Q: What makes this site hard to bind? The target is a histidine kinase from Flavobacteriaceae, or perhaps one domain of it, and the face in question mixes greasy side chains with charges of both signs.

A: That mix is the problem. A binder has to cover the leucine, phenylalanine, valine and isoleucine surface with nonpolar groups, yet give the nearby arginines, lysines and acids partners of opposite charge. A charge buried without a partner is costly, and so is a greasy patch left open to water. Every structure and every effect on binding discussed here is computed by a model, not measured.

Q: Here are the two chains. The binder is a small protein that meets the target with two helices.

Target: MDKPSLIYINKLSNGDEAFFKRLINVINIEFPQEKELYYYNINTNKYDIAADSVHKLKHKISILSFETGYQIASQHEDNLRAGNNTLAEEFDRVLILITKFLISL
Starting binder: MSSFFADDDDDDDDLEELQRISDVLDEKFVAFVRYAAEIHESDHHHDHDHDDDEYVDARRRRIRRILKPLLEARDMVQSAQRKARRRR

The predicted pose of the binder on its target:
């Protein structure tokens, strides 16, 4: 499994430090909130609502250039909307990797 | 997302509309970030075009110019959502 990175954010920012910091701040504020909501809905078996959270988290995964995480998130979202949680453990690992990455910044 | 079917409350209608706008803004924001990151791979994947750096830099600058107002719009929608929630 590859890792989250700042490759996309660095390429886009291209030395614009204010823009870079703004993107990082958006992710640092929003990712934990979206993760908390996801787990609330998973743990209460509200898979259709949890899928909405996965969709928002998928945006953050994409911005962090985490390609395998994005593929897992996409399939997990589809699975949840179909009523199954087959990829829940794989998605947990994706979220753990992102959490660790954001802390390391 | 919760919503009420108490249809006379403008705040509930406002929150639903603000949520739809927020979703669109998020989707466009992500699309621009991915587009900017993938310019080199889609347009000049071969590594031997000596004009690639200036071309890519110019396109990324244009995308940053689009994204800055888009981020401001996201902030405004989020602020309006907080305001509408307080009125509930």
């Amino acid at each position: 499994m590859d890792k989250p990175s700042l490759i996309y954010i660095n390429k886009l920012s291209n030395g614009d430090e204010a823009f870079f910091k703004r993107l990082i701040n958006v992710i640092n504020i929003e990712f934990p909130q979206e993760k908390e909501l996801y787990y609330y809905n998973i743990n209460t078996n509200k898979y259709d609502i949890a899928a909405d959270s996965v969709h928002k988290l998928k945006h953050k995964i994409s911005i962090l250039s985490f390609e395998t995480g994005y593929q897992i998130a996409s399939q997990h979202e589809d699975n949840l909307r179909a009523g199954n949680n087959t990829l829940a453990e794989e998605f947990d690992r994706v979220l753990i990797l992102i959490t660790k990455f954001l802390i390391s910044l | 997302m919760s919503s009420f079917f108490a249809d006379d409350d403008d705040d509930d209608d406002d929150l639903e509309e603000l949520q739809r706008i927020s979703d669109v803004l998020d989707e466009k924001f992500v699309a621009f970030v991915r587009y900017a990151a993938e310019i080199h791979e889609s347009d000049h994947h071969h590594d031997h075009d000596h004009d690639d750096d200036e071309y890519v830099d110019a396109r990324r600058r244009r995308i940053r110019r689009i994204l800055k107002p888009l981020l401001e719009a996201r902030d405004m929608v989020q602020s309006a959502q907080r305001k509408a929630r307080r009125r509930r």

The first variant carries S3W, in the loop at the binder's start. What does it do?

A: Predicted binding is essentially unchanged, so the starting design stays the best design so far. Neither Ser3 nor Trp3 has a steady contact with the target. Binder Asp57 gains a hydrogen bond to target Asn14, but that brings no overall benefit. A large aromatic probably does little where it has nothing to rest against.

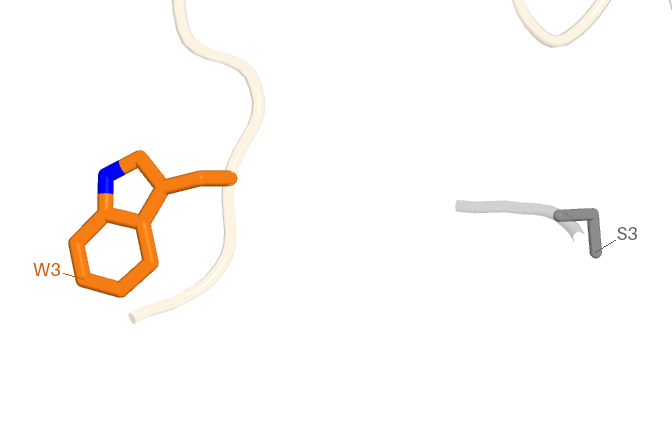
Close-up of S3W, with the old side chain gray and the new one orange; the target's residues would be blue, but none is close enough to be drawn. These views use one predicted model apiece and draw its polar contacts as dashes; the description keeps to bonds found in a majority of the models.

Q: Next is L71D, on the binder's second helix. How does it fare?

A: The predicted effect is strongly negative, and the edit is dropped. Binder Leu71 lies against target Phe19 and Arg22, and its backbone hydrogen-bonds to Arg22. With Asp71 the model finds no dependable placement for the binder. The likely reason is that a charged side chain is a poor neighbor for Phe19, even with Arg22 nearby.

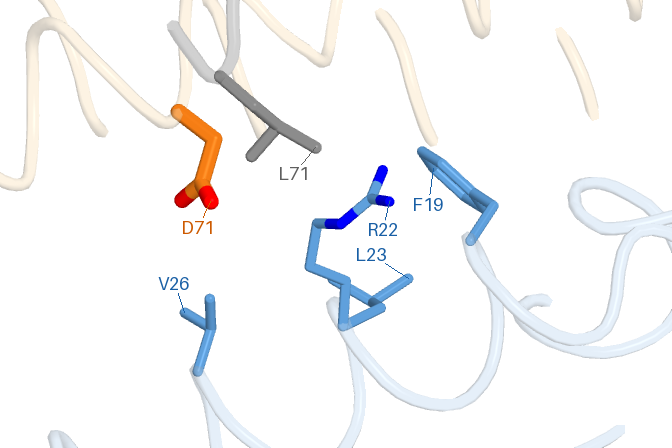
Close-up of L71D with target residues Phe19, Arg22, Leu23 and Val26.

Q: What about four edits together: D23T and F29Y on the first helix, R60H and I63A on the second?

A: Predicted affinity falls a long way, and the best design so far stands. Before the change, binder Asp23 pairs with target Lys56, Phe29 sits on Leu23 and Ile63, Arg60 lies along Lys11 despite their like charges, and Ile63 touches Leu12. The new pose is too uncertain to read. Lost charge pairing and lost nonpolar bulk could both contribute, but nothing here separates the four.

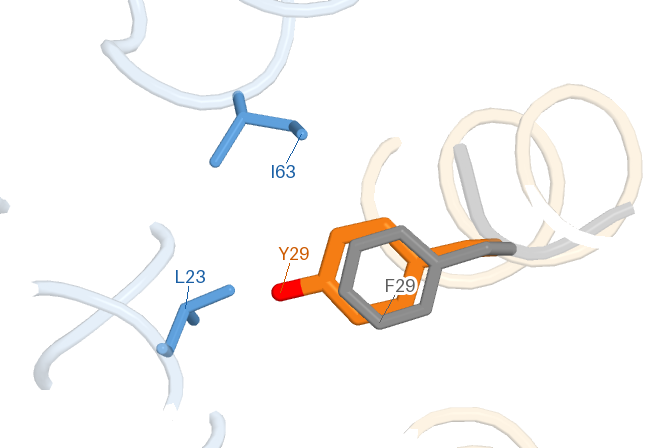
Close-up of F29Y, with target residues Leu23 and Ile63.

Q: R74M changes a single residue on the second helix. Does it help?

A: No, the variant ranks far lower and is set aside. Binder Arg74 forms a salt bridge with target Glu30, although it also sits near the like charge of Lys60. Met74 leaves no trustworthy pose. Methionine is long but uncharged, so the loss of a partner for Glu30 is the probable cost.

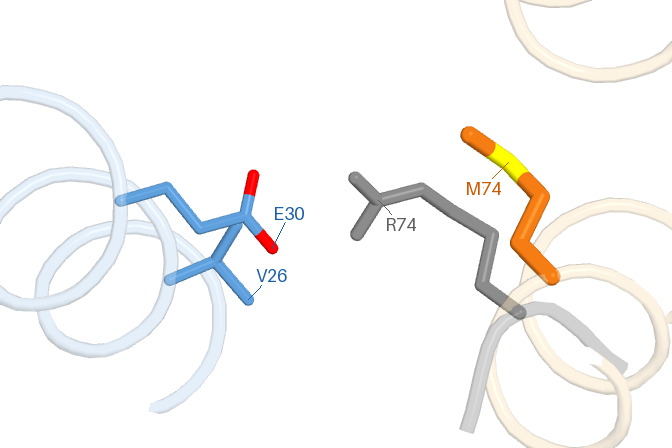
Close-up of R74M laid onto the earlier design's pose, with target residues Val26 and Glu30.

Q: Now D26N and E27W on the first helix, with R64E and L71M on the second?

A: The modelled interaction gets much weaker, so none of these is kept. In the best design so far, binder Asp26 pairs with target Lys56, while Glu27 only grazes His55 and His59. Arg64 bonds to the backbone of Leu12 and Ser13 and forms a salt bridge with Asp16; Leu71 covers Phe19 and Arg22. The variant's own contacts can't be read with confidence. R64E would set an acid near Asp16, a plausible source of trouble, but the edits are not tested apart.

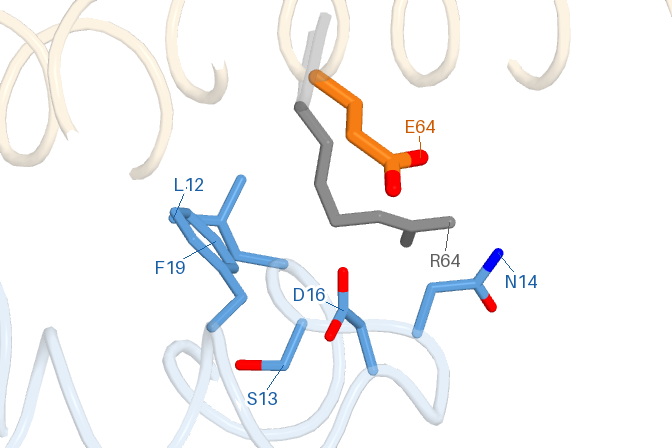
Close-up of R64E, with target residues Leu12, Ser13, Asn14, Asp16 and Phe19.

Q: L71A keeps position 71 nonpolar but makes it smaller. Is that enough?

A: It is not: predicted binding is sharply reduced, and Leu71 remains. The leucine's contacts with target Phe19 and Arg22 give way to a pose the model can't settle. Alanine is nonpolar too, so the missing bulk is the likeliest explanation.

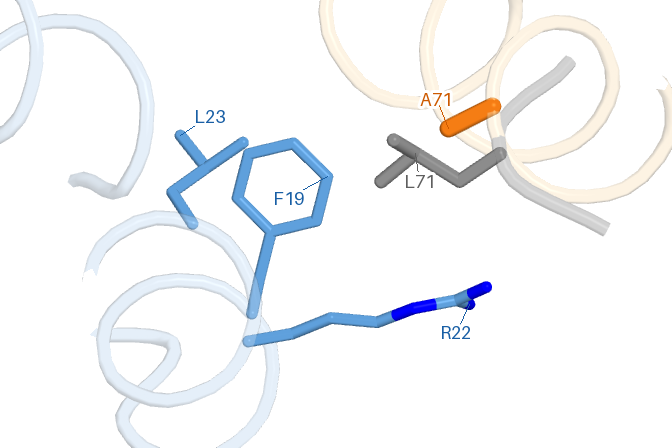
Close-up of L71A laid onto the earlier design's pose, with target residues Phe19, Arg22 and Leu23.

Q: Then F29I on the first helix, with L67F, K68I and R74Q on the second?

A: Predicted affinity drops steeply, and the variant is not carried forward. Binder Phe29 and Leu67 supply nonpolar contacts, the first to target Leu23 and Ile63, the second to Leu12 and Phe19. Lys68 pairs with Asp16 and Arg74 with Glu30. K68I and R74Q remove both of those positive charges, which may well matter, though the four edits share the result and no reliable pose shows what replaces the old contacts.

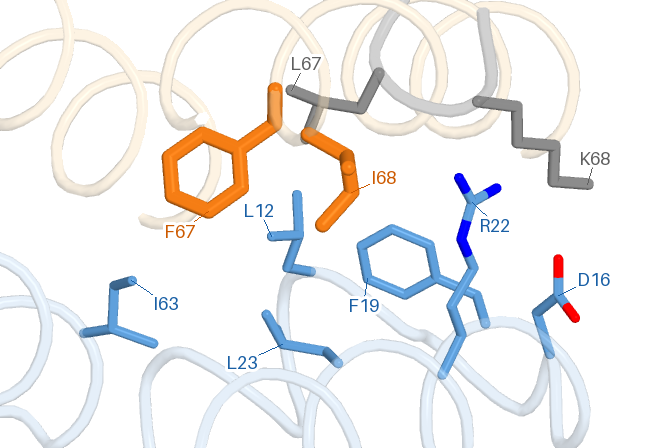
Close-up of L67F and K68I, with target residues Leu12, Asp16, Phe19, Arg22, Leu23 and Ile63.

Q: And E27D and A37Y on the first helix, with D57W and K68G on the second?

A: This variant ranks far lower as well, and the best design so far is unchanged. Some contacts look richer: binder Asp27 hydrogen-bonds to target His55 and His59, Trp57 rests on Asn14, Leu71 reaches Leu23, and Tyr37 still touches Tyr8 as Ala37 did. But Gly68 loses the salt bridge to Asp16 and the contact with Phe19. That loss is the clearest visible cost, though not a proven cause.

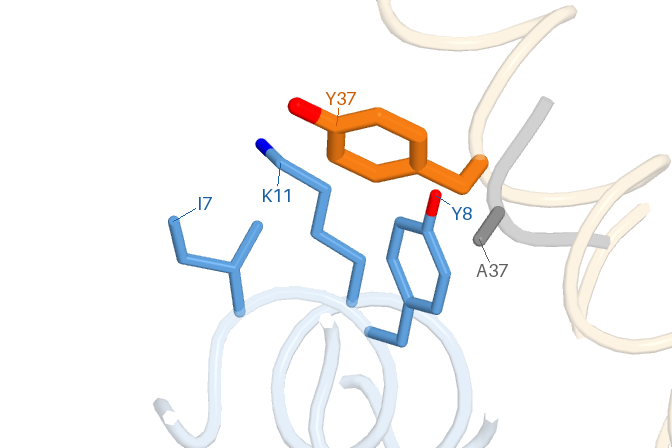
Close-up of A37Y, with target residues Ile7, Tyr8 and Lys11.

Q: D75E, on the second helix, keeps the charge and lengthens the side chain. What follows?

A: Predicted binding is improved, and Glu75 joins the best design so far. Both acids form a salt bridge with target Arg22. Elsewhere, binder Ala36 gains contact with Leu12 and Asp57 a hydrogen bond to Asn14, while Leu71 loses its contact with Phe19 and its backbone bond to Arg22. The longer acid may suit Arg22 better, but the contacts don't fully account for the gain.

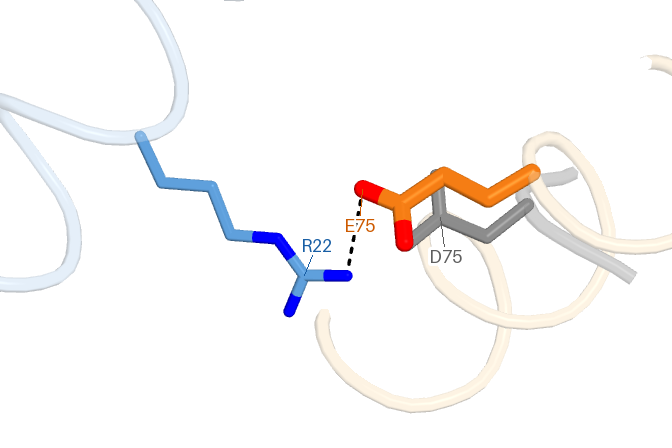
Close-up of D75E, with target residue Arg22.

Q: Building on that, how do R34E on the first helix and R64S, L71R and E72L on the second do?

A: The predicted effect is heavily negative, and all four are dropped. Binder Arg34 had bonded to target Ser62, Arg64 had held Asp16 and the Leu12–Ser13 backbone, and Leu71 had covered Arg22, which Glu72 scarcely met. No convincing pose replaces them. L71R brings a positive charge toward Arg22, and R64S removes one from near Asp16; either could hurt, but the variant can't say which does.

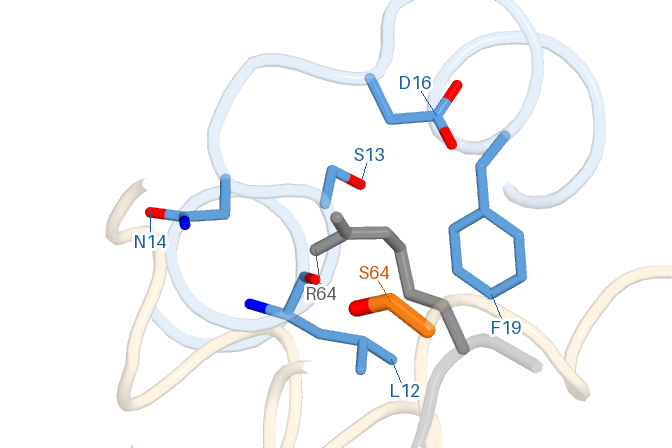
Close-up of R64S laid onto the earlier design's pose, with target residues Leu12, Ser13, Asn14, Asp16 and Phe19.

Q: H40F puts an aromatic ring near the end of the first helix. Better or worse?

A: Much worse in the prediction, so His40 stays. That is surprising, because His40 has no steady contact here while Phe40 rests on target Lys11 and Leu12. Binder Leu71 also regains Phe19, and Glu72 pairs with Arg22; only Ala36's contact with Leu12 disappears. The contacts don't explain the drop.

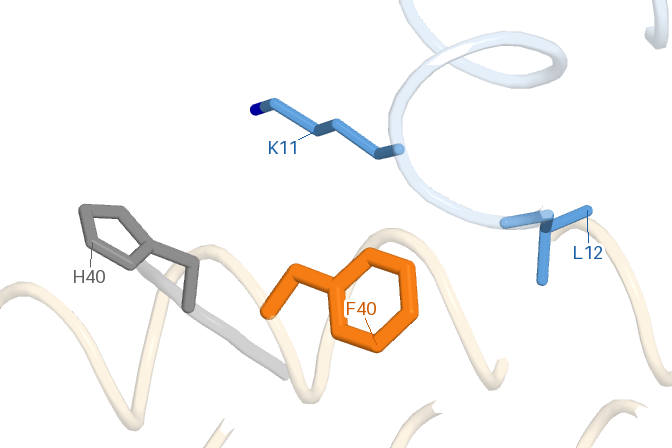
Close-up of H40F, with target residues Lys11 and Leu12.

Q: What of R34E and A37K on the first helix, with I66T and E72D on the second?

A: Predicted binding is reduced, plainly but less drastically, and the best design so far holds. Glu34 keeps a hydrogen bond to target Ser62. Lys37 adds bonds to Tyr8 and Ser62, and Asp72 pairs with Arg22. Against that, binder Asp26 now sits near the like charge of Glu30, and Ala36 leaves Leu12. Position 66 touches nothing steadily in either form. The listed contacts leave the cause open.

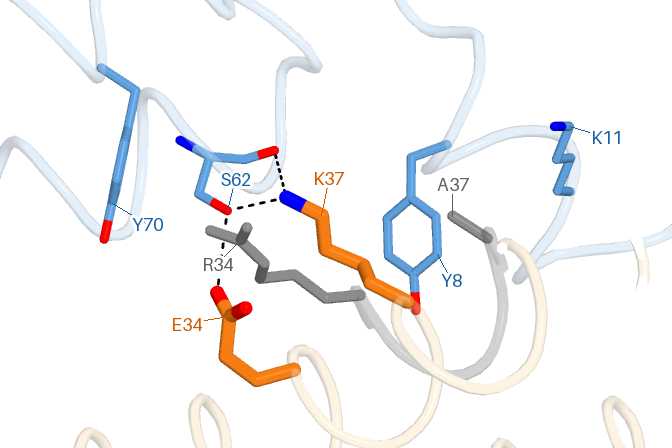
Close-up of A37K and R34E, with target residues Tyr8, Lys11, Ser62 and Tyr70.

Q: R60E, on the second helix, swaps a positive charge facing Lys11 for a negative one. Does that pay?

A: The modelled interaction gets far weaker, and Arg60 is retained. Glu60 does form a salt bridge with target Lys11, where Arg60 bonded to its backbone despite the like charges. Yet binder Arg64 loses Asp16 and the Ser13 backbone, and Asp57 loses Asn14. Those losses may outweigh the new pair.

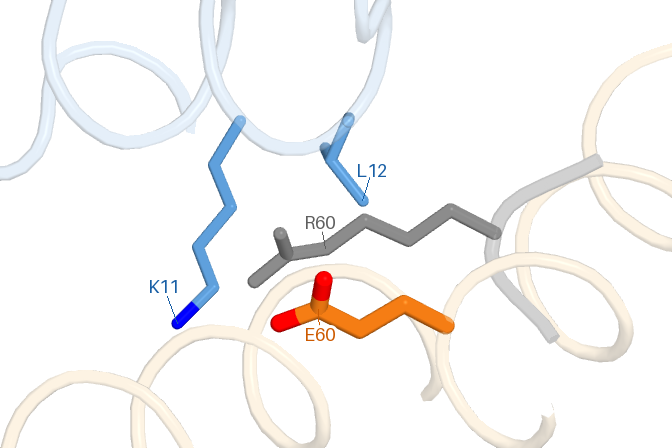
Close-up of R60E, with target residues Lys11 and Leu12.

Q: Next come V30W, A36G and A37K on the first helix, with E72D on the second?

A: This variant ranks higher and becomes the best design so far. Binder Val30 touched target His59 and Ile63; Trp30 covers those plus Val26 and Lys60. Lys37 pairs with Glu67, and Asp72 with Arg22. Some contacts go, including Arg34's bond to Ser62 and those of Gly36 and Val33 with Leu12. The broad aromatic surface of Trp30 is a reasonable explanation, but it isn't isolated. A37K and E72D also appear in the weaker variant with R34E and I66T, so they don't guarantee a gain.

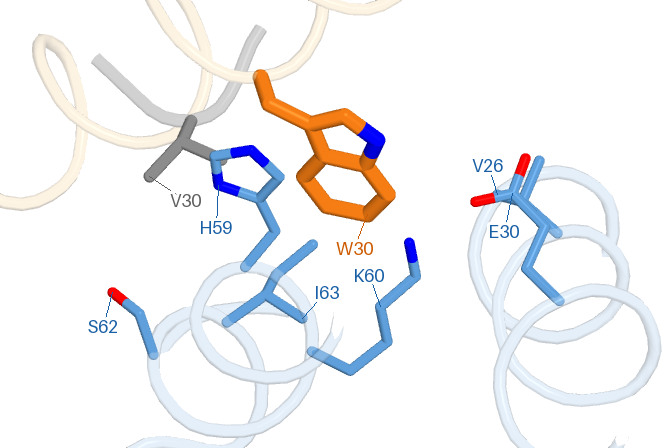
Close-up of V30W, with target residues Val26, Glu30, His59, Lys60, Ser62 and Ile63.

Q: D7L swaps an acid for a leucine in the binder's opening loop. Any effect?

A: Predicted affinity stays level, and Asp7 is kept. Neither side chain has a steady contact with the target, which probably explains why the change matters so little.

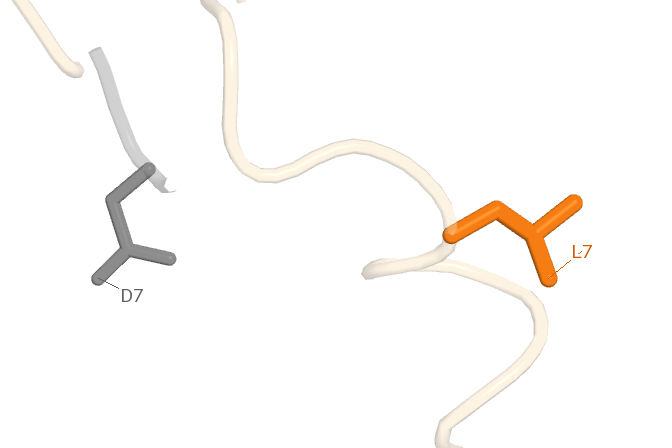
Close-up of D7L, where no target residue is close enough to be drawn.

Q: H40F comes up again, now alongside Trp30, Gly36, Lys37 and Asp72. Same result?

A: The opposite: predicted binding is improved, and Phe40 is carried forward. In this setting His40 already touches target Tyr8 and Lys11, with a hydrogen bond to Lys11. Phe40 gives up that bond but adds Leu12, and binder Arg34 regains Ser62. A nonpolar ring plausibly suits Leu12, but the earlier drop shows that its value depends on the surrounding residues.

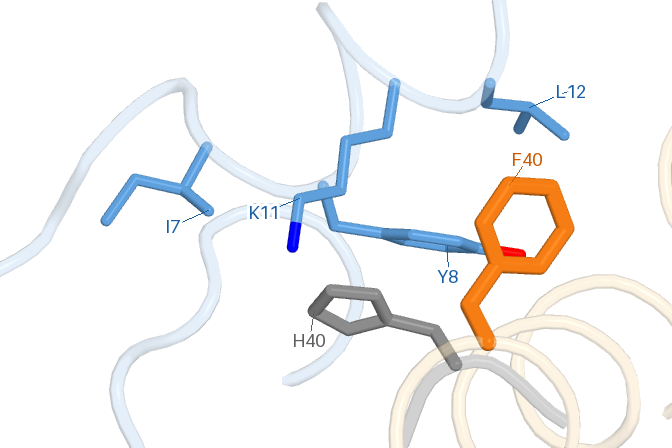
Close-up of H40F in the newer background, with target residues Ile7, Tyr8, Lys11 and Leu12.

Q: And S2L, in the same opening loop?

A: It makes no real difference to predicted binding, so Ser2 stays. Both side chains lack steady target contact, and added greasiness there seems to have nothing to work on.

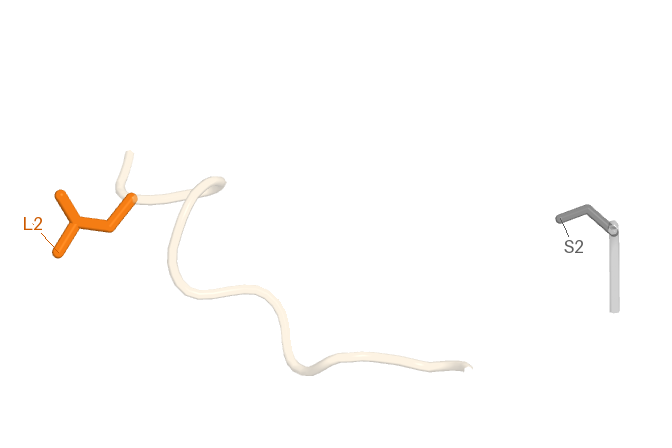
Close-up of S2L, where no target residue is close enough to be drawn.

Q: Which design stands as the overall best?

A: The one with V30W, A36G, A37K, H40F, E72D and D75E. It ranks far higher than the start in the predictions; whether it binds in reality is unknown.

Best design: MSSFFADDDDDDDDLEELQRISDVLDEKFWAFVRYGKEIFESDHHHDHDHDDDEYVDARRRRIRRILKPLLDAREMVQSAQRKARRRR

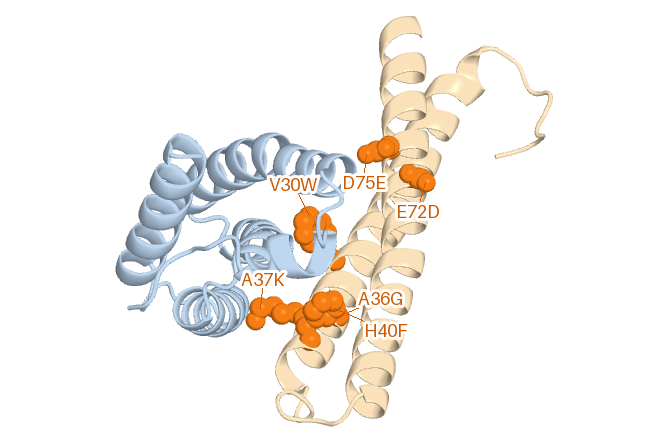
The whole complex, target pale blue and binder pale orange, with side chains that differ from the start as orange spheres.

Q: So what does this target want from a binder?

A: The predictions favor a nonpolar core ringed by matched charges. Leucine at binder position 71 is the firmest requirement: aspartate and alanine each fail alone there, and methionine and arginine appear only in variants that drop sharply. Arg74 should stay positive opposite target Glu30, since methionine alone costs a great deal. Near target Asp16, Lys68 and Arg64 look worth keeping, though their replacements were only tried in groups. Position 75 wants an acid for Arg22, with glutamate favored over aspartate.

On the first helix, a broad aromatic at 30 looks promising over Val26, His59 and Ile63, and Lys37 can pair with Glu67, but both arrived in company. Phenylalanine at 40 helps only in the later background. What to avoid is trading Arg60 for glutamate just to satisfy Lys11, shrinking or charging position 71, and expecting much from the opening loop, where edits at 2, 3 and 7 leave predicted binding about level.